# Single replacements in a nanobody designed against the toxin RelE

Target sequence, the bacterial addiction module toxin RelE: MRKLQTVAELPTFTSQAAAIFSAEEKEEVISFLAANPLAGDEIPGTGGVRKVRVPAKGKGKRGGARVIYYWYSEDAPLYALLVYAKNKKTDLTPYEAKVVSALARAIKEHYRTRTK

Starting binder sequence, a nanobody (VHH) of 120 residues: QVQLVESGGGMVQPGGSLRLSCAASGFDFSLYTMSWVRRAPGKGPEWVSDILPGLGITYYADSVKGRFTISRDNAKNTLYLQMNSLKPEDTALYYCVKVNLEGDGRTESWGQGTQVTVSS

The two are predicted to dock like this:
Amino acid sequence: MRKLQTVAELPTFTSQAAAIFSAEEKEEVISFLAANPLAGDEIPGTGGVRKVRVPAKGKGKRGGARVIYYWYSEDAPLYALLVYAKNKKTDLTPYEAKVVSALARAIKEHYRTRTK
Amino acid sequence: QVQLVESGGGMVQPGGSLRLSCAASGFDFSLYTMSWVRRAPGKGPEWVSDILPGLGITYYADSVKGRFTISRDNAKNTLYLQMNSLKPEDTALYYCVKVNLEGDGRTESWGQGTQVTVSS
């Protein structure tokens, strides 16, 4: 079976997740991502940034939350970038997409050049 | 044009601290990895630290981990390096570097450098 990926949280994700999830729900989200790095759909034009819907019972009561993340390879951690309640936000803005794309490129370059 | 101007270097005793700054202009600062690279006398360039676009992802060379902290203020277009517990081995010219990963390869823009000297 697939090994679990390390999940690294950005500070923005950590802050947003605290507003949306109970501690137990957050552990479930992290465990889900660690086991299922390819579960989310790629966001077009971002170079591999993905989005996945997860359950949330707290303040995000209408259909859960959406996690934005990036996973380059088994040799790198999965980076949890952002999370938001689905009822408060539908998609990334054009500028947010530009930032997460630039971030994904930089993560990829780091693991291509410095860890090998 | 891309401009990177480092400052904050100087002479300090072993165990001391310095904070380097790099004023950046001519590009959308928040969208690029910024890097510190140093060149000690008689040696080639040595990578020190990266801070990635967006928030909070940083990487460090093993030789500086736990002693140096890279940070950025995107509102002020300024890159920082807080250097603590300085050693004579940290003596070098320190460069601010913009990393461009758009396109097929990596290109870099370098500042002029600021000198750090750690000695008794």
């Amino acid at each position: 079976m697939r090994k679990l990926q390390t999940v690294a949280e950005l500070p923005t994700f950590t802050s947003q997740a605290a507003a949306i999830f109970s501690a137990e729900e957050k552990e479930e989200v992290i465990s889900f991502l660690a086991a299922n790095p390819l579960a989310g759909d790629e966001i077009p034009g971002t170079g591999g940034v993905r989005k996945v819907r997860v359950p949330a019972k707290g303040k995000g009561k209408r259909g859960g939350a959406r996690v934005i993340y990036y996973w380059y390879s088994e040799d790198a951690p999965l980076y949890a970038l952002l999370v938001y309640a689905k009822n408060k936000k539908t998609d990334l803005t054009p500028y947010e997409a530009k930032v997460v794309s630039a971030l994904a490129r930089a993560i990829k370059e780091h693991y291509r050049t410095r860890t090998k | 044009q891309v401009q990177l101007v480092e400052s904050g270097g100087g002479m300090v005793q072993p165990g001391g601290s310095l904070r380097l700054s790099c004023a950046a202009s001519g590009f959308d600062f928040s969208l690029y990895t910024m890097s510190w690279v140093r060149r000690a006398p008689g040696k080639g360039p040595e990578w020190v630290s990266d801070i990635l676009p967006g928030l909070g992802i940083t990487y460090y060379a093993d030789s500086v981990k736990g002693r140096f902290t890279i940070s950025r203020d995107n509102a002020k277009n300024t890159l920082y390096l807080q250097m603590n517990s300085l050693k004579p081995e940290d003596t070098a010219l320190y460069y601010c570097v913009k990393v461009n990963l758009e396109g097929d390869g990596r290109t870099e823009s370098w500042g002029q450098g600021t000198q750090v000297t750690v000695s008794s």

The site lay mainly along a helical stretch of RelE running from Tyr95 to Tyr111. There the nonpolar target residues Val99, Ala102, Leu103, Ala106 and Ile107 were interspersed with the charged Lys98, Arg105 and Glu109. Tyr79, from a strand, and Leu10 and Arg114, from loops, also contributed. The starting nanobody met this surface with its three binding loops (CDR1, CDR2 and CDR3) and part of its framework. Residues are numbered sequentially along each chain, not by an antibody scheme.

All structures and changes in binding described here were computed, and none was measured. Each mutant was made from, and compared with, the best design up to that point, called the parent sequence.

## Leu52Ala

Against the parent sequence, Leu52Ala likely lost on predicted binding, and by a wide margin. In the parent, Leu52 of CDR2 rested against Leu103, Ala106 and Ile107 in the nonpolar middle of the target helix. The mutant could not be placed on the target with confidence, so its contacts were unknown. Alanine's methyl group was probably too short to cover the surface that leucine had buried.

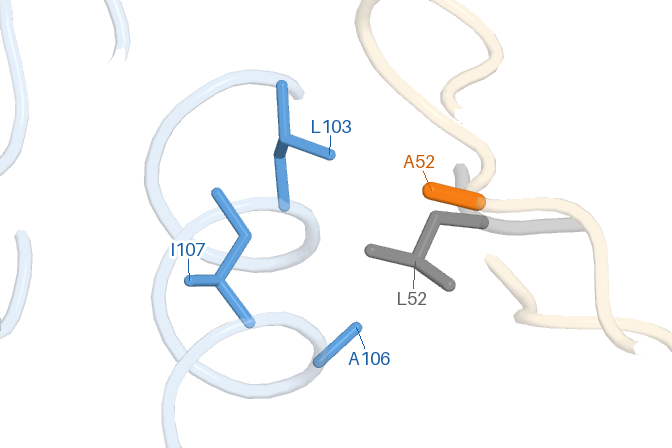
Leu52Ala, laid onto the parent's pose, with the old side chain in gray, the new one in orange and target residues Leu103, Ala106 and Ile107 in blue. In every panel, a dashed line is a polar contact in that particular model; the discussion ignores those that don't recur across predictions.

## Ser30Phe

Predicted binding by the Ser30Phe mutant trailed far behind that of the parent sequence. Ser30, in CDR1, had formed a hydrogen bond with target Tyr95, and no reliable arrangement of the complex emerged with phenylalanine in its place. The replacement both removed a hydroxyl group and added a large, rigid ring, and this mutant alone could not show which change mattered.

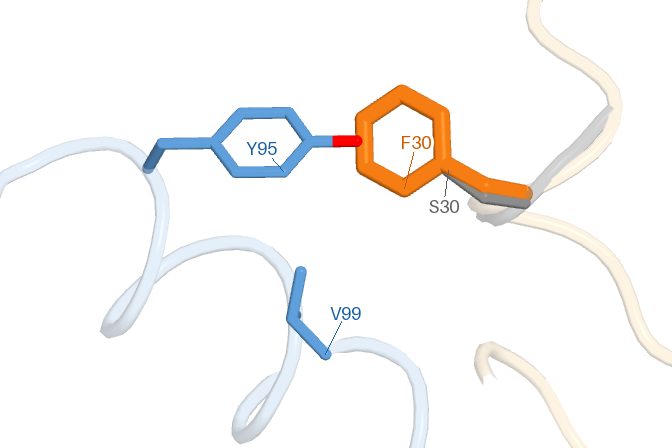
Ser30Phe, superimposed on the parent's pose, with target residues Tyr95 and Val99.

## Tyr59Thr

Tyr59Thr seemed to diminish predicted affinity sharply. Tyr59 of CDR2 had been hydrogen-bonded to target Tyr79 while lying against target His110, whereas the mutant's position on the target was uncertain. Threonine also carries a hydroxyl, but holds it much closer to the backbone and has no ring, so it probably could not stand in for either interaction.

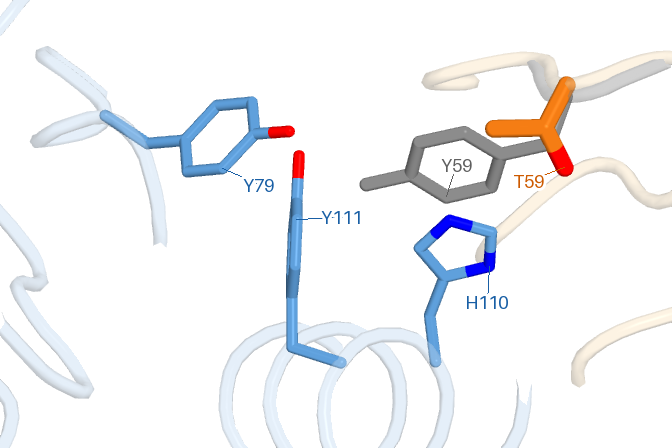
Tyr59Thr, laid onto the parent's pose, with target residues Tyr79, His110 and Tyr111.

## Leu52Ile

Compared with the parent sequence, Leu52Ile was predicted to lose heavily on binding. The modelling gave no dependable complex in which to follow the contacts that binder Leu52 had made with target Leu103, Ala106 and Ile107. Isoleucine matches leucine in size and is similarly hydrophobic, but it branches at the beta carbon, next to the backbone. The result therefore suggested that shape mattered at this position.

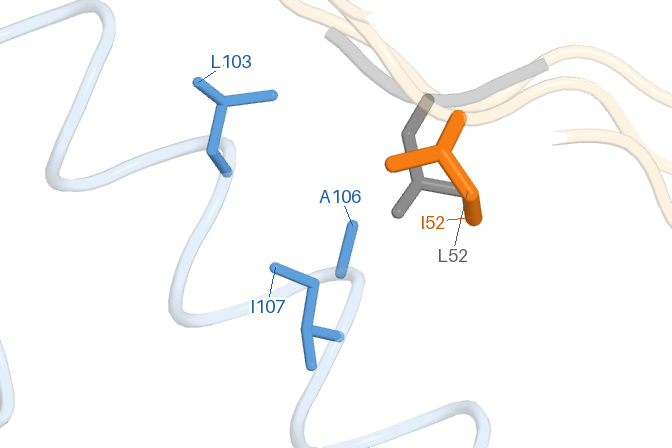
Leu52Ile with target residues Leu103, Ala106 and Ile107.

## Tyr59Ile

Computed binding by the Tyr59Ile mutant fell far short of that of the parent sequence. Isoleucine offered a nonpolar side chain where binder Tyr59 had met target Tyr79 and His110, but the mutant had no well-defined binding mode. Both a polar and a nonpolar beta-branched residue had now fared badly here, which pointed to a need for tyrosine's ring, its far-reaching hydroxyl, or both.

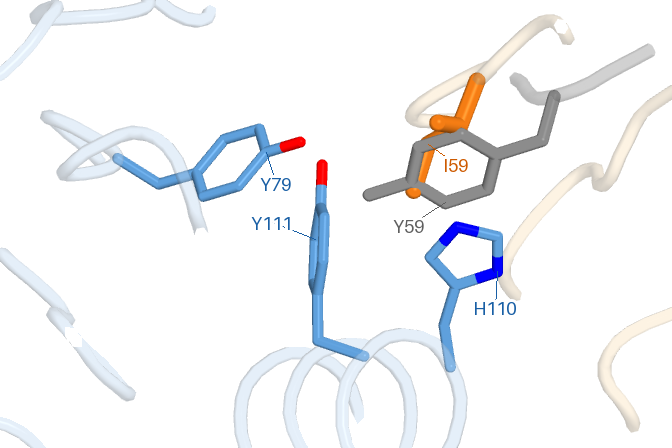
Tyr59Ile with target residues Tyr79, His110 and Tyr111.

## Pro53Ile

Pro53Ile appeared to reduce modelled affinity greatly. Pro53 of CDR2 had sat against Ala102, Leu103 and Ala106 of the target, where the small alanine side chains allow a close approach to the helix. The mutant's placement was too uncertain to assign new contacts. Isoleucine may have been too bulky for this spot, or the loop may have relied on proline's constrained backbone to hold its shape.

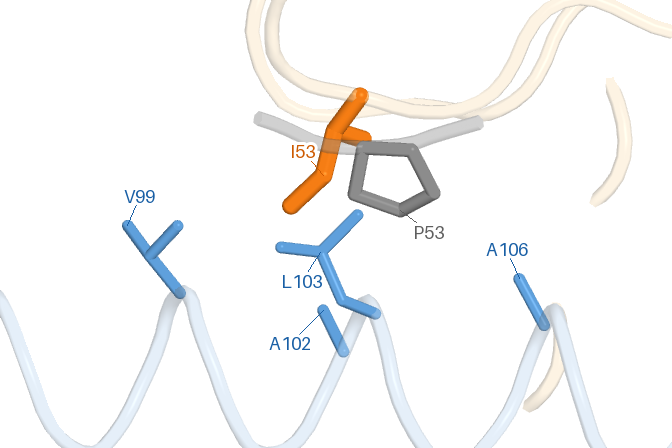
Pro53Ile with target residues Val99, Ala102, Leu103 and Ala106.

## Leu101Glu

Against the parent sequence, Leu101Glu likely suffered a large loss in predicted binding. Leu101 of CDR3 had lain against target Arg105, Ala106 and Glu109, and no trustworthy complex was obtained for the mutant. A glutamate could in principle pair with Arg105, but it would also bring a negative charge near Glu109 and give up nonpolar surface. Charged side chains have hydrocarbon stems, and leucine may have suited those better.

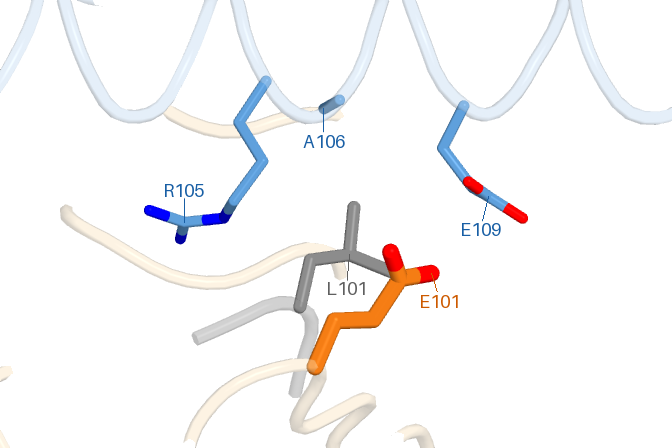
Leu101Glu with target residues Arg105, Ala106 and Glu109.

## Ser30Ile

Predicted binding by the Ser30Ile mutant surpassed that of the parent sequence. Binder position 30 gave up its hydrogen bond to target Tyr95 and made a nonpolar contact with target Val99 instead. Elsewhere, binder Leu31 lost contact with Tyr95, and framework Trp47 with target Arg114.

The added hydrophobic contact plausibly outweighed these losses. Because the serine hydroxyl proved dispensable, the earlier result with phenylalanine more likely reflected the size or shape of its ring. Ser30Ile was carried forward.

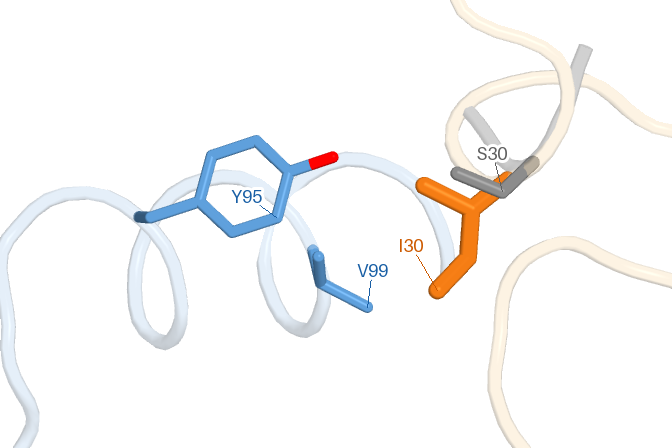
Ser30Ile with target residues Tyr95 and Val99.

## Ile57Leu

Ile57Leu seemed to enhance predicted affinity. Ile57 of CDR2 had touched target Leu10, Tyr79, Leu103 and Ile107. Leucine kept only the contacts with Tyr79 and Ile107, while binder Trp47 returned to target Arg114. The narrower reach of the new side chain did not itself explain the gain, although moving the branch point may have let the nanobody settle more comfortably. The parent sequence became Ser30Ile/Ile57Leu.

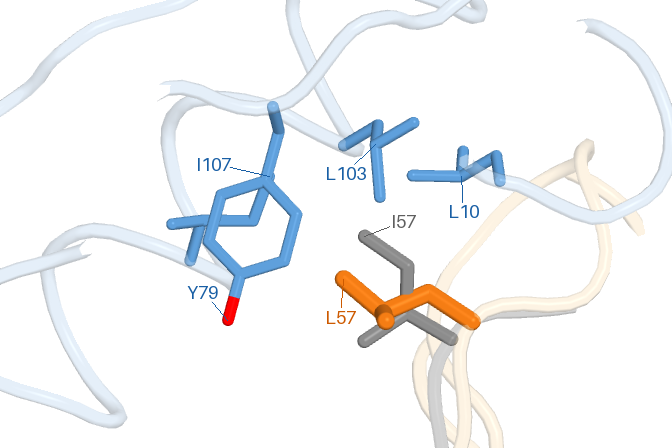
Ile57Leu with target residues Leu10, Tyr79, Leu103 and Ile107.

## Asp28Ile

Set against this parent sequence, Asp28Ile was expected to lose badly on binding. Asp28 of CDR1 had formed a hydrogen bond with target Tyr95. The mutant was modelled in a different pose, with Ile28 against target Ala106, Ile107, His110 and Tyr111 at the other end of the helical stretch. These contacts thus belonged to a rearranged interface and were not additions to the existing one. The polar link to Tyr95 may have helped to keep CDR1 in register.

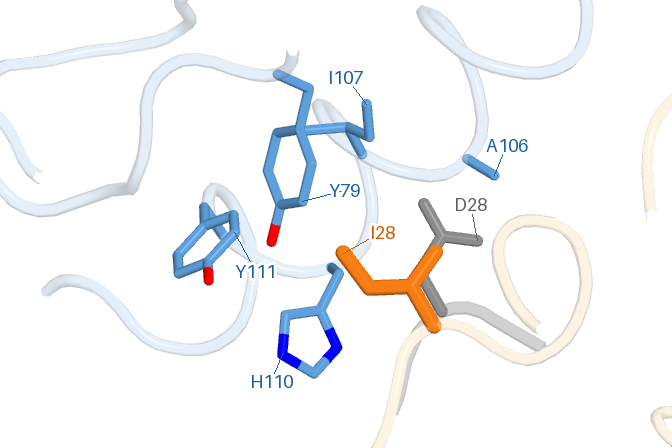
Asp28Ile, with the parent binder laid onto the mutant's pose, alongside target residues Tyr79, Ala106, Ile107, His110 and Tyr111.

## Leu31Asp

Modelled binding by the Leu31Asp mutant lagged far behind that of the parent sequence. Leu31 of CDR1 had leaned on target Lys98 and Val99. Aspartate formed a salt bridge with Lys98 but no longer covered Val99, which binder Leu55 now touched. Charged groups must shed water to pair, and the salt bridge probably returned too little to make up for the lost nonpolar packing.

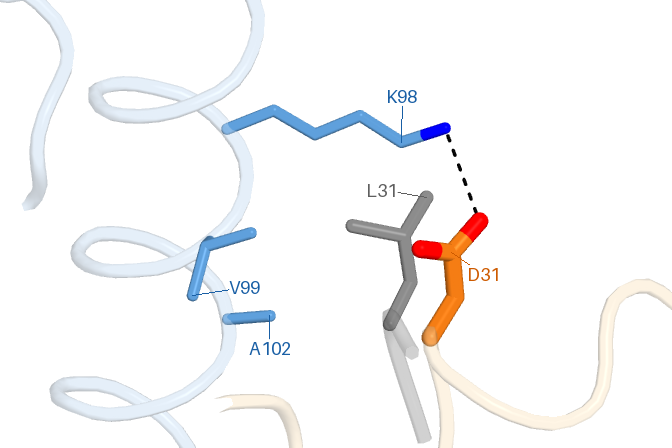
Leu31Asp with target residues Lys98, Val99 and Ala102.

## Ile30Gly

Ile30Gly appeared to diminish computed affinity. In the model of the current parent, binder Ile30 only grazed target Tyr95, and its earlier contact with Val99 was no longer evident. Glycine made no consistent contact with the target, although binder Leu31 regained its contact with Tyr95. These small shifts did not account for the decline. Glycine may have made CDR1 more flexible and so more costly to order on binding.

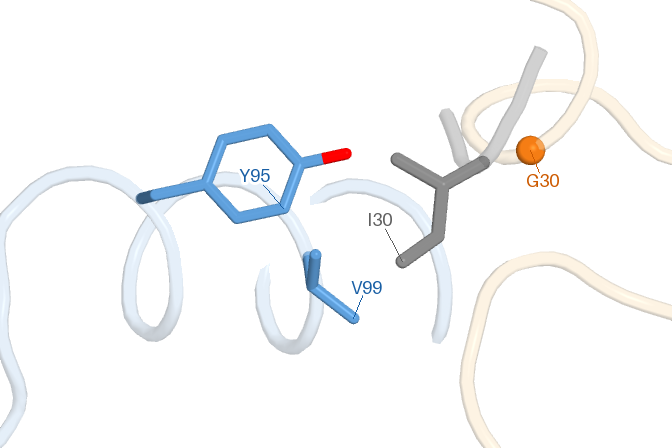
Ile30Gly with target residues Tyr95 and Val99.

## Leu55Asp

Against the parent sequence, Leu55Asp likely tied on predicted binding. Leu55 of CDR2 had nestled among target Leu10, Leu81, Leu82 and Leu103. Aspartate lay instead against target Pro11 and Thr12, forming hydrogen bonds to both the backbone and the side chain of Thr12, while binder Trp47 lost contact with target Arg114. Having a polar partner nearby apparently compensated for leaving the leucine cluster. With no clear advantage, the replacement was not kept.

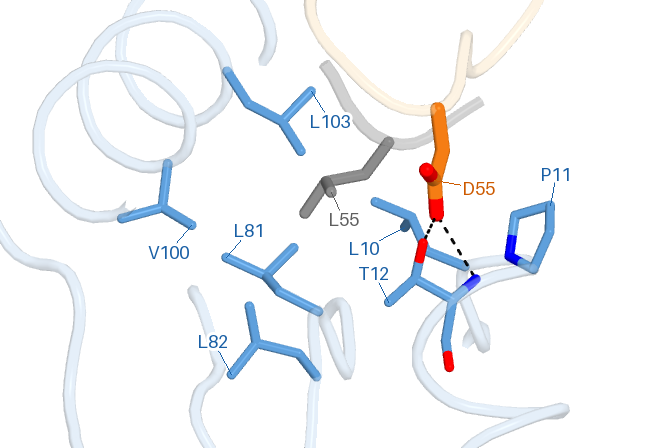
Leu55Asp with target residues Leu10, Pro11, Thr12, Leu81, Leu82, Val100 and Leu103.

## Tyr59Phe

Predicted binding by the Tyr59Phe mutant exceeded that of the parent sequence. Removing the hydroxyl ended the hydrogen bond to target Tyr79, but the ring stayed against target His110 and now met Tyr111 as well. Together with the threonine and isoleucine mutants, this suggested that the aromatic ring was the important feature of binder position 59. The replacement was carried forward, giving Ser30Ile/Ile57Leu/Tyr59Phe.

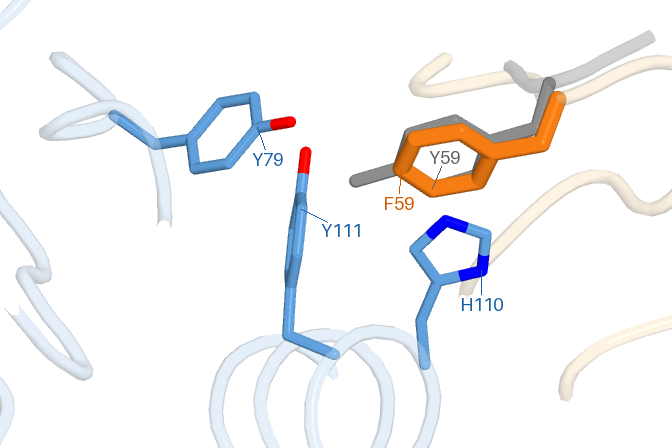
Tyr59Phe with target residues Tyr79, His110 and Tyr111.

## Leu52Ile

Leu52Ile, made this time in the updated parent sequence, seemed to lower predicted affinity steeply. Binder Ile52 still touched target Leu103 and Ala106 but did not reach Ile107, and binder Leu101 lost a backbone hydrogen bond with target Arg105. A large penalty in both backgrounds supported the inference that leucine's shape fitted this part of the helix, and that a poorer fit could disturb CDR3 as well.

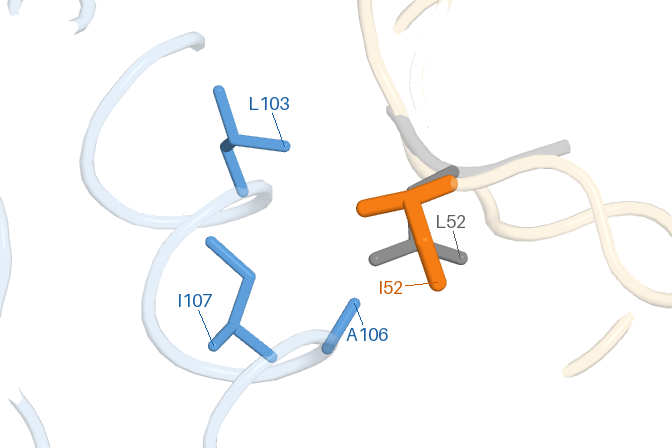
Leu52Ile in CDR2, beside target residues Leu103, Ala106 and Ile107.

## Gly103Met

Relative to the parent sequence, Gly103Met likely lost on computed binding. Gly103 of the binder's CDR3 had only brushed target Arg105. Methionine found no stable partner on the target, and binder Trp47 came away from target Arg114. That contact had also been lost in mutants that improved or tied, so it was a weak explanation. The loop may instead have needed a backbone conformation that glycine adopts more easily.

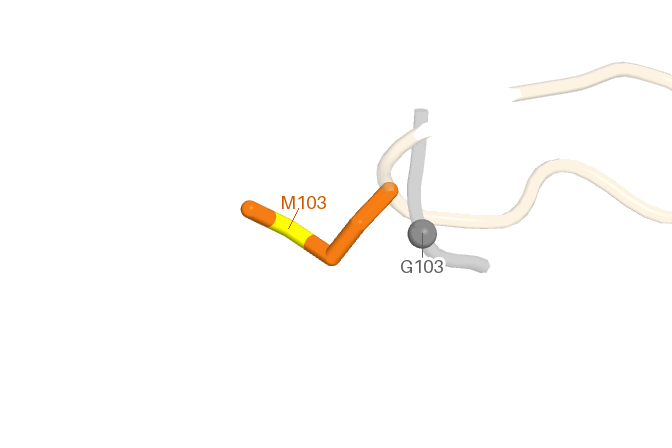
Gly103Met, with no target residue near enough to be drawn.

## The final design: Ser30Ile/Ile57Leu/Tyr59Phe

The best design overall was predicted to bind far better than the starting nanobody, and its interface was modelled with confidence.

Final binder sequence: QVQLVESGGGMVQPGGSLRLSCAASGFDFILYTMSWVRRAPGKGPEWVSDILPGLGLTFYADSVKGRFTISRDNAKNTLYLQMNSLKPEDTALYYCVKVNLEGDGRTESWGQGTQVTVSS

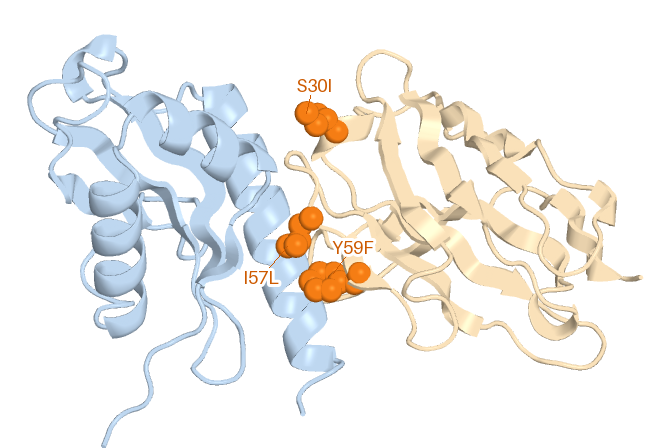
The whole final complex, with RelE in pale blue, the nanobody in pale orange and the side chains changed by Ser30Ile/Ile57Leu/Tyr59Phe as orange spheres.

## What RelE asked of a binder

The predictions favored a closely fitted, largely nonpolar interface centered on CDR2. Binder Leu52 and Pro53 together covered target Ala102, Leu103, Ala106 and Ile107, and neither tolerated the replacements tried. Leucine was preferred to isoleucine at position 57, and position 59 called for an aromatic ring, with phenylalanine against target His110 and Tyr111 faring best. Position 55 was more permissive, accepting either leucine among the target's leucines or aspartate beside target Thr12.

Around this core, the models favored binder Asp28 as a hydrogen-bond partner for target Tyr95, and isoleucine at position 30 over serine, glycine or phenylalanine. Leucine was preferred at binder positions 31 and 101, where it lay against both charged and nonpolar target residues, and glycine was preferred to methionine at binder position 103.

The predictions argued against shortening Leu52 or making it beta-branched, removing the ring at position 59, and exchanging Pro53 or Asp28 for isoleucine. They also argued against trading Leu31 or Leu101 for an acidic residue, even with a target lysine or arginine close at hand.